# Designing a Minibinder for an ArsR-Family Regulator

The target is an ArsR-family DNA-binding transcriptional regulator from the Terrabacteria group.

Target sequence: MAPDQVDVVFAALANPTRRELLGRLLTTNGQPVQQLAAHFSMTRPSVSEHLRVLRHAGLVTCEQVGRQRFYRLDHDALYPVQEWLRPYERFWRDRLRSMSELLDAETEDGPESCEDDDDTND

Starting binder: SQEEIEGIFVRLLQFFLFEELMANPGITEEELKRIISRYRREIKGFSEEAREEGEEVFSLVLRLVRR

In silico complex, binder last:
């Protein structure tokens, strides 16, 4: 596993504007920068700078078609994130159970049985 | 697949939420509601399964802050 690659991707995704840009590219099949920018109140150079950060992280690809640049989500870039998160899923599962038990104990004496089958794969 | 990518995105948001809590142990309920409201908007167009996966953690975190 390559933590340096994951760190670059996480840094790019820590910004809510860049996550919104990716979300729009997820639900469409590529868009020129002018169409992406129409959804935001910021300038087109600002949108282009966010896309450059995403491209540097490998999260989007850019194709020149005539005078327009089309951006598309690179699905392969998210697999390293999934691999990095895998051990944390087990850790999170234990912490979520502990937090839920603390909350139930604070309000009630008896609801601990609701988590007995440990169905965490929703 | 798109559903697989949505799941990765949701787990990433859960991770960012956890990191926010660890970085700011004095976070207020109002601050947390703003962060969670943003995350809910980010996944609004995702499948029902992905939204439910995210909501499971979002609602738990809000319960924790209320105590």
């Amino acid at each position: 596993m390559a933590p340096d690659q994951v760190d670059v991707v996480f840094a790019a995704l820590a910004n809510p504007t860049r996550r919104e840009l990716l979300g729009r590219l997820l639900t469409t099949n590529g868009q020129p920068v002018q169409q992406l920018a129409a959804h935001f109140s910021m300038t087109r150079p600002s949108v282009s700078e966010h896309l450059r950060v995403l491209r540097h992280a490998g999260l989007v690809t850019c194709e020149q078609v005539g005078r327009q640049r089309f951006y598309r989500l690179d699905h392969d870039a998210l697999y390293p994130v999934q691999e990095w998160l895998r051990p944390y899923e087990r850790f999170w599962r234990d912490r979520l159970r502990s937090m839920s038990e603390l909350l139930d104990a604070e309000t009630e004496d008896g609801p601990e049985s609701c988590e007995d089958d440990d169905d965490t794969n929703d | 697949s798109q559903e697989e990518i949505e799941g990765i995105f949701v787990r990433l948001l859960q991770f960012f939420l956890f990191e926010e809590l660890m970085a700011n142990p004095g976070i207020t309920e109002e601050e947390l509601k703003r962060i969670i409201s943003r995350y809910r908007r980010e996944i609004k167009g995702f499948s029902e399964e992905a939204r439910e996966e995210g909501e499971e953690v979002f609602s738990l975190v809000l319960r924790l802050v209320r105590r």

All structures and effects on binding below are computed estimates, not measurements.

## Mutant 1

Per the model, proline in place of the binder's Leu12 and lysine in place of Leu13 probably impair recognition severely. In the starting design, our baseline, these helix 1 leucines rest against target Phe10, Leu13 and Arg19. The mutant cannot be placed reliably, perhaps because proline disrupts the helix or lysine repels the arginine.

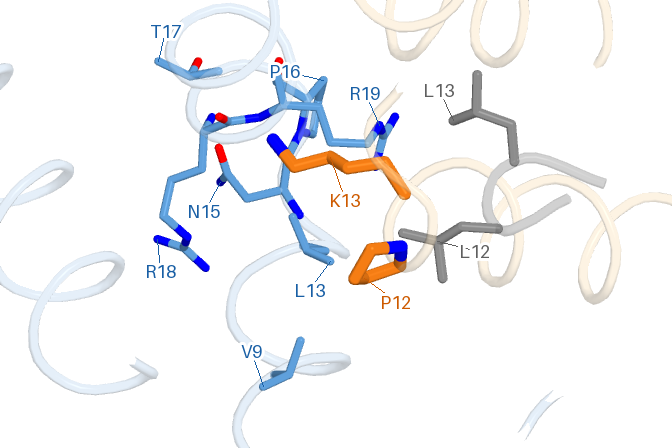
Pro12 and Lys13 overlaid on the baseline pose near target Leu13 and Arg19, with old side chains gray, new ones orange and target residues blue. In every panel, a dashed line is a polar contact in that particular model; a bond that most other predictions lack is treated as absent in the text.

## Mutant 2

If the binder takes tyrosine in place of Glu6 and isoleucine in place of Phe15, predicted binding drops sharply. Glu6 only grazes target Leu26, whereas Phe15 nestles among target Phe10, Trp84, Leu85 and Trp92. No dependable pose emerges; isoleucine may fill this aromatic pocket poorly.

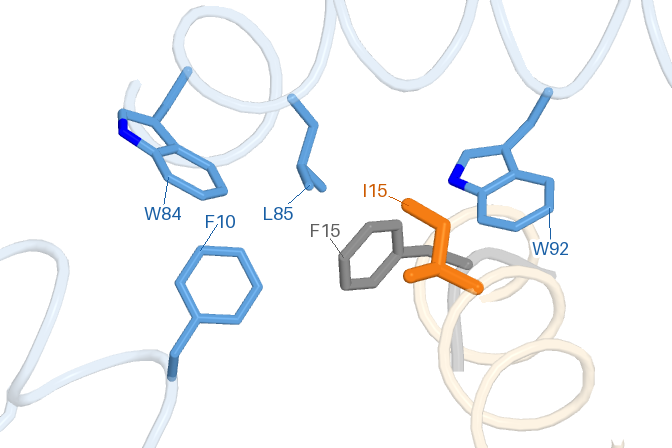
Isoleucine in place of Phe15, beside target Phe10, Trp84, Leu85 and Trp92.

## Mutant 3

If we introduce tryptophan in place of both Leu12 and Glu42, we expect much looser binding. Binder Leu12 meets target Phe10 and Leu13, while Glu42, on helix 2, forms a salt bridge with target Arg19. The mutant's position is uncertain, but crowding and the lost charge are plausible causes.

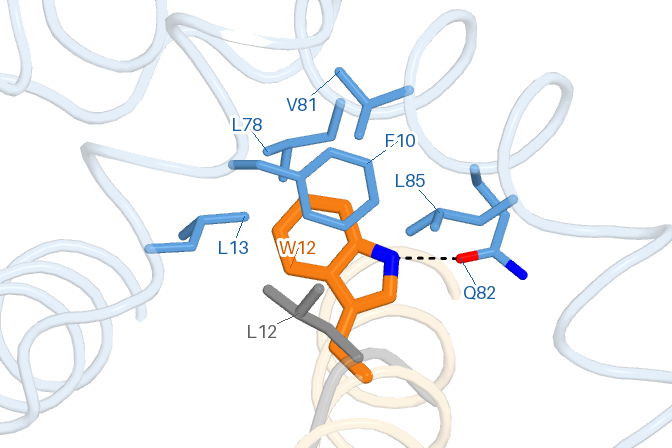
Tryptophan in place of Leu12, near target Phe10, Leu13 and Leu85.

## Mutant 4

Once the binder has phenylalanine in place of Ile5 and glutamate in place of Phe9, the modelled interaction weakens greatly. Ile5 lies against target Leu26, His75 and Leu78, and Phe9 against target Arg19. No convincing complex forms, suggesting that this nonpolar face of helix 1 accommodates the added bulk or charge badly.

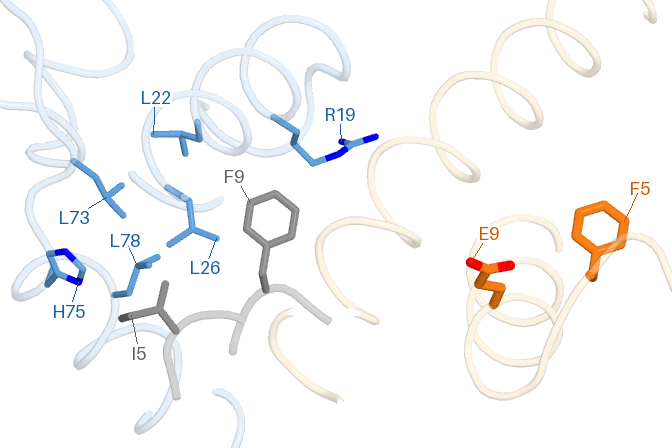
Phe5 and Glu9 overlaid on the baseline pose near target Arg19, Leu26 and Leu78.

## Mutant 5

For threonine in place of Val57 and alanine in place of Leu64, the predicted verdict is a roughly equivalent binder, so the baseline stands. Both helix 3 positions nearly lose touch with the target, the first at Leu96 and the second at Met99 and Leu103. These contacts may be dispensable, or offset by gains such as binder Phe18 meeting target Trp92.

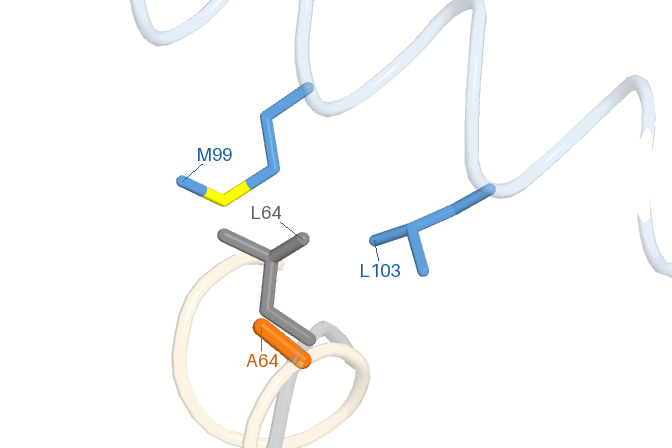
Alanine in place of Leu64, beside target Met99 and Leu103.

## Mutant 6

With tryptophan in place of Phe9 and tyrosine in place of Phe18, we expect binding on par with the baseline's. Trp9 keeps target Arg19 and adds Leu22 and Gly23. Where Phe18 brushes target Phe91 and Trp92, Tyr18 presses against them and hydrogen-bonds to target Arg95. Losses elsewhere, including binder Phe15's contact with Trp92, may cancel these gains. Neither change is kept.

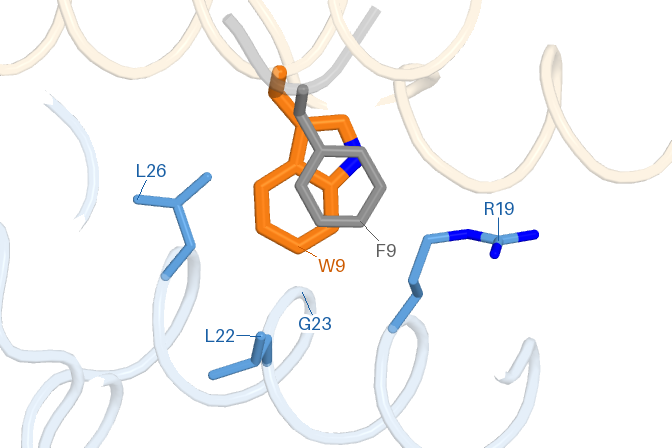
Tryptophan in place of Phe9, near target Arg19, Leu22 and Gly23.

## Mutant 7

Per the model, tyrosine in place of Arg11 and aspartate in place of Glu42 probably damage recognition badly. The original residues form salt bridges with target Glu89 and Arg19, respectively. Tyrosine lacks the charge and aspartate may fall short, though there is no trustworthy pose to confirm either explanation.

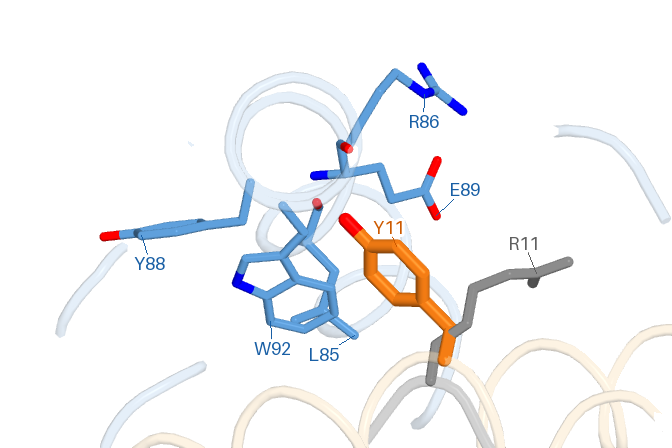
Tyr11 overlaid on the baseline pose near target Glu89 and Trp92.

## Mutant 8

If the binder takes methionine in place of Phe18 and proline in place of Glu48, computed binding stays about flat. Flexible Met18 settles against target Trp92 and Leu96, where the ring made only glancing contact with Trp92. Position 48, on helix 3, has no lasting target contact either way. The baseline is retained.

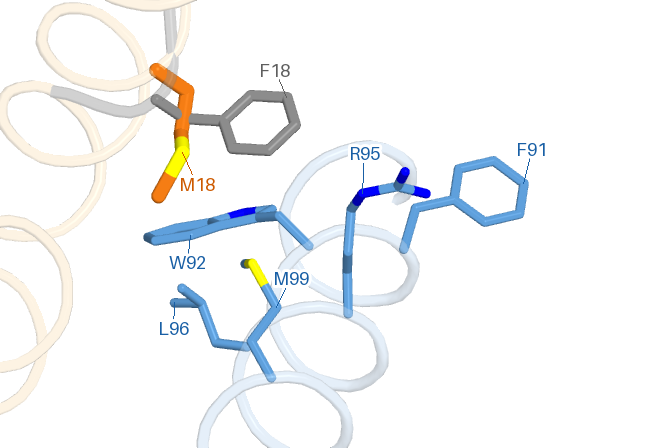
Methionine in place of Phe18, near target Trp92 and Leu96.

## Mutant 9

If we introduce alanine in place of Phe16 and tyrosine in place of Leu64, we see looser predicted binding. Phe16 covers target Phe10, Leu13, Ala14 and Arg19, while Leu64 meets target Met99 and Leu103. The new pose is unresolved; alanine may leave a cavity, though tyrosine could also contribute.

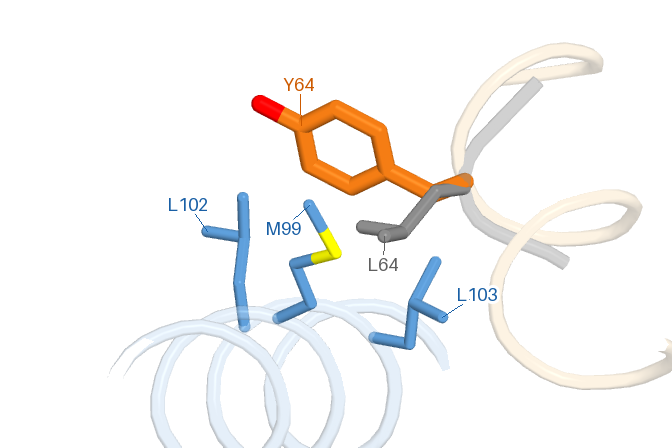
Tyrosine in place of Leu64, near target Met99 and Leu103.

## Mutant 10

Once the binder has leucine in place of Ile5 and glutamine in place of Glu42, the modelled interaction strengthens. Leu5 retains target Leu26, His75 and Leu78 and adds Tyr79. Gln42 trades the salt bridge with target Arg19 for contact with target Glu20, while binder Tyr39 hydrogen-bonds to that arginine. Leucine may fit better, or a neutral amide may suit the acidic neighbor. Both changes enter the baseline.

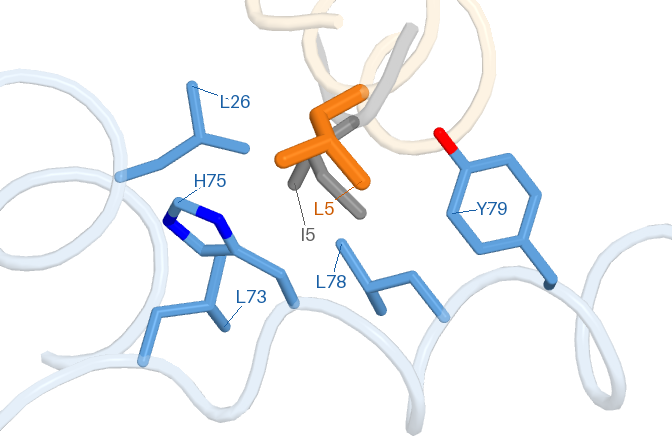
Leucine in place of Ile5, near target Leu26, His75, Leu78 and Tyr79.

## Mutant 11

For methionine in place of Glu19 and tyrosine in place of Val61, the computed verdict is a comparable binder. Binder position 19 stays clear of the target. Tyr61 reaches target Leu96, which valine does not, but without evident benefit, and neither change is adopted here.

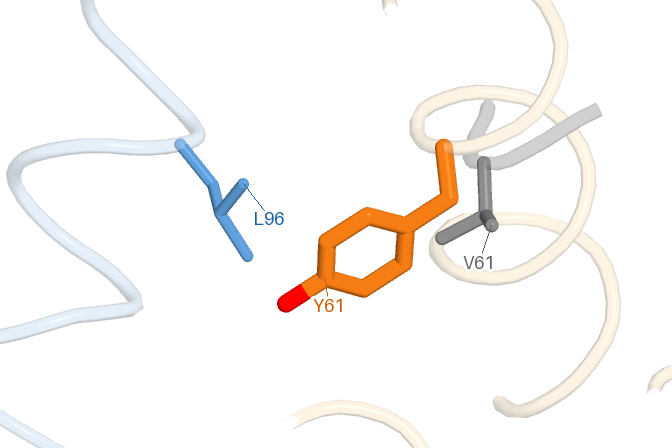
Tyrosine in place of Val61, beside target Leu96.

## Mutant 12

With asparagine in place of Arg11 and tyrosine in place of Arg38, we expect binding similar to the baseline's. Asn11 gives up the bonds to target Gln82 and Glu89. On helix 2, Arg38 leans on target Glu20, whereas Tyr38 hydrogen-bonds to it and to the target's Pro16 backbone, possibly compensating. The baseline stands.

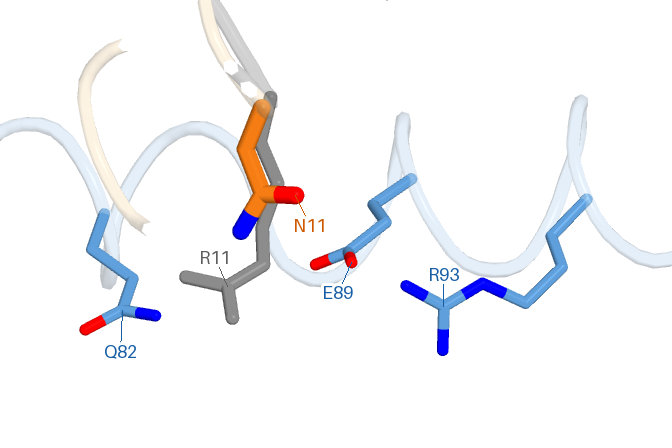
Asparagine in place of Arg11, near target Gln82, Glu89 and Arg93.

## Mutant 13

Per the model, proline in place of Arg11 and phenylalanine in place of Arg38 probably impair recognition greatly. No reliable pose remains. Proline forfeits the bridge to target Glu89 and may distort helix 1, while phenylalanine lacks tyrosine's hydroxyl for bonding near target Glu20.

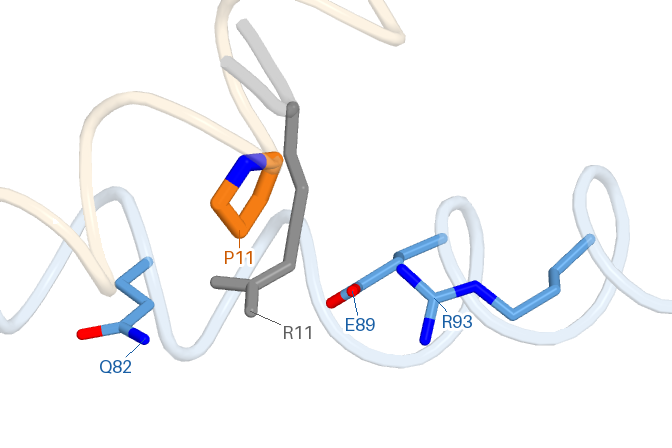
Proline in place of Arg11, near target Gln82 and Glu89.

## Mutant 14

If the binder takes phenylalanine in place of Leu5 and methionine in place of Arg63, predicted binding falls steeply. Phe5 reaches target Leu73 instead of Tyr79, and binder Ser1 and Gln2 lose their hydrogen bonds to the target, suggesting a displaced helix tip. Met63 loses arginine's hold on target Leu103 and its salt bridge with Asp104. Either change could be responsible.

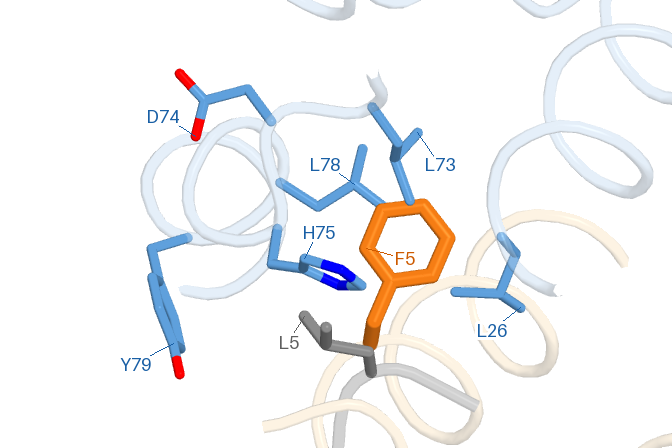
Phenylalanine in place of Leu5, near target Leu26, Leu73 and Tyr79.

## Mutant 15

If we introduce glutamine in place of Gly54 and tyrosine in place of Val61, we see much tighter predicted binding, and both join the baseline. Neither position steadily touches the target before or after, so direct contacts do not explain this. Elsewhere, binder Phe9 and Leu13 gain contact with target Arg19, and binder Phe16 with target Phe10. Replacing flexible glycine may stabilize helix 3 and the surrounding fold. That fits Tyr61's neutral showing in mutant 11, although neither change is tested alone.

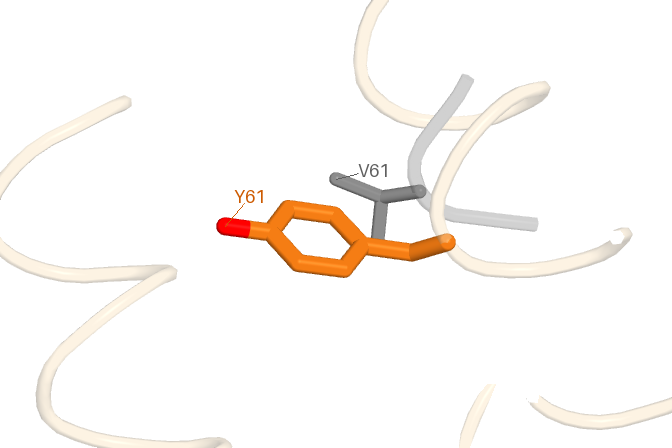
Tyrosine in place of Val61, with no target residue close enough to draw.

## Mutant 16

Once the binder has isoleucine in place of Leu5 and aspartate in place of Phe9, the modelled interaction weakens drastically, leaving no credible pose. Baseline Phe9 spans target Arg19, Leu22, Gly23 and Leu26. Since the starting design accommodates Ile5 in the pocket Leu5 occupies, burying aspartate's charge is the likelier cause.

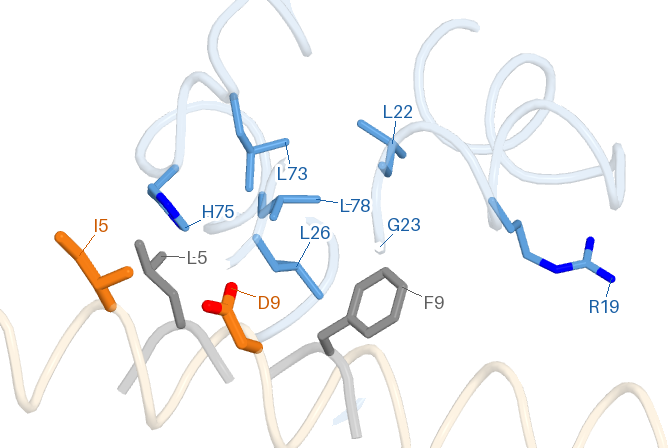
Ile5 and Asp9 near target Arg19, Leu22, Leu26 and Leu78.

## Mutant 17

For leucine in place of Phe16 and asparagine in place of Arg41, the predicted verdict is an impaired binder. The smaller Leu16 keeps target Arg19 but loses Phe10, Leu13 and Ala14. Asn41, on helix 2, still touches target Glu20 but cannot form arginine's salt bridge. Both losses may matter.

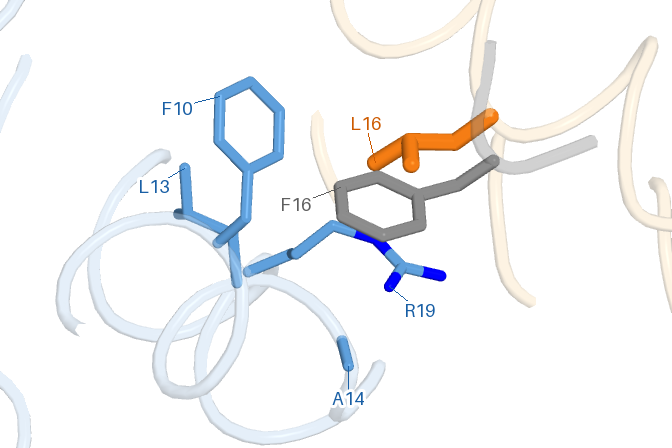
Leucine in place of Phe16, near target Phe10, Leu13, Ala14 and Arg19.

## Mutant 18

With isoleucine in place of Phe9 and asparagine in place of Arg41, we expect binding far weaker than the baseline's. Ile9 touches target Leu26 and Leu78 but abandons Arg19, Leu22 and Gly23, and Asn41 leaves target Glu20. Mutant 17 shares Asn41 and suffers less, which suggests that the ring at position 9 matters.

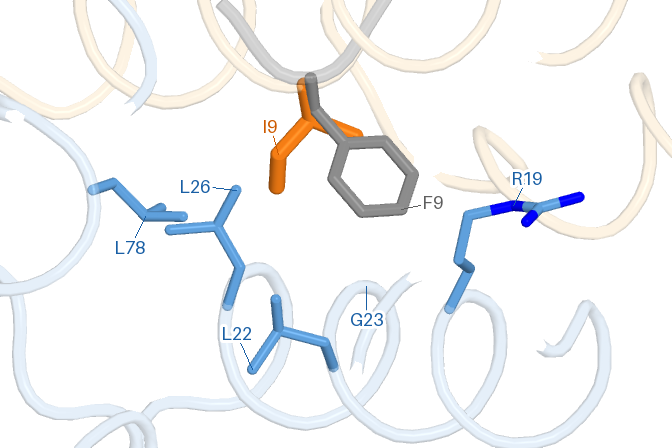
Isoleucine in place of Phe9, near target Arg19, Leu26 and Leu78.

## What the target wants

The best design is mutant 15, which carries Leu5, Gln42, Gln54 and Tyr61 and is predicted to bind far better than the start.

Final binder: SQEELEGIFVRLLQFFLFEELMANPGITEEELKRIISRYRRQIKGFSEEAREEQEEVFSLYLRLVRR

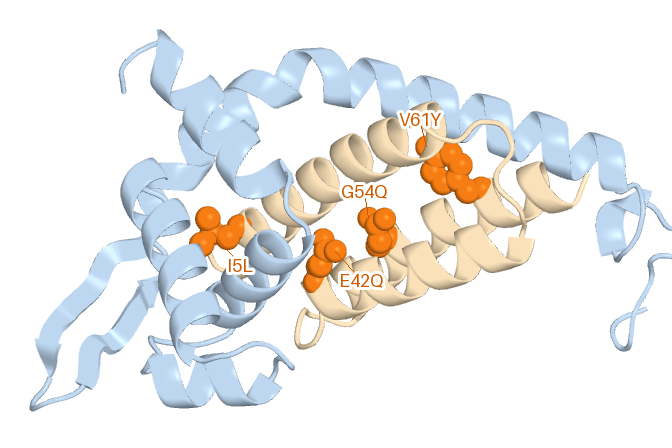
The final complex, with the target pale blue, the binder pale orange and side chains that differ from the start as orange spheres.

The predictions favor a hydrophobic face on binder helix 1: leucine at positions 5 and 12, an aromatic ring at 9, and phenylalanine at 15 and 16 against the patch around target Phe10. Polar contacts border this face, with binder Tyr39, Arg41 and Gln42 engaging target Arg19 and Glu20, and binder Arg63 pairing with target Asp104. Binder Arg11 pairs with target Glu89, although asparagine is tolerated there alongside Tyr38. Away from the interface, Gln54 and Tyr61 are favored together.

The predictions disfavor mutants with proline in helix 1, an acidic residue at 9, bulky rings at 5 or 12, or smaller aliphatic side chains at 9, 15 or 16, and extra contact at 18 brings no evident gain. Because every mutant pairs two changes, each of these preferences remains an inference.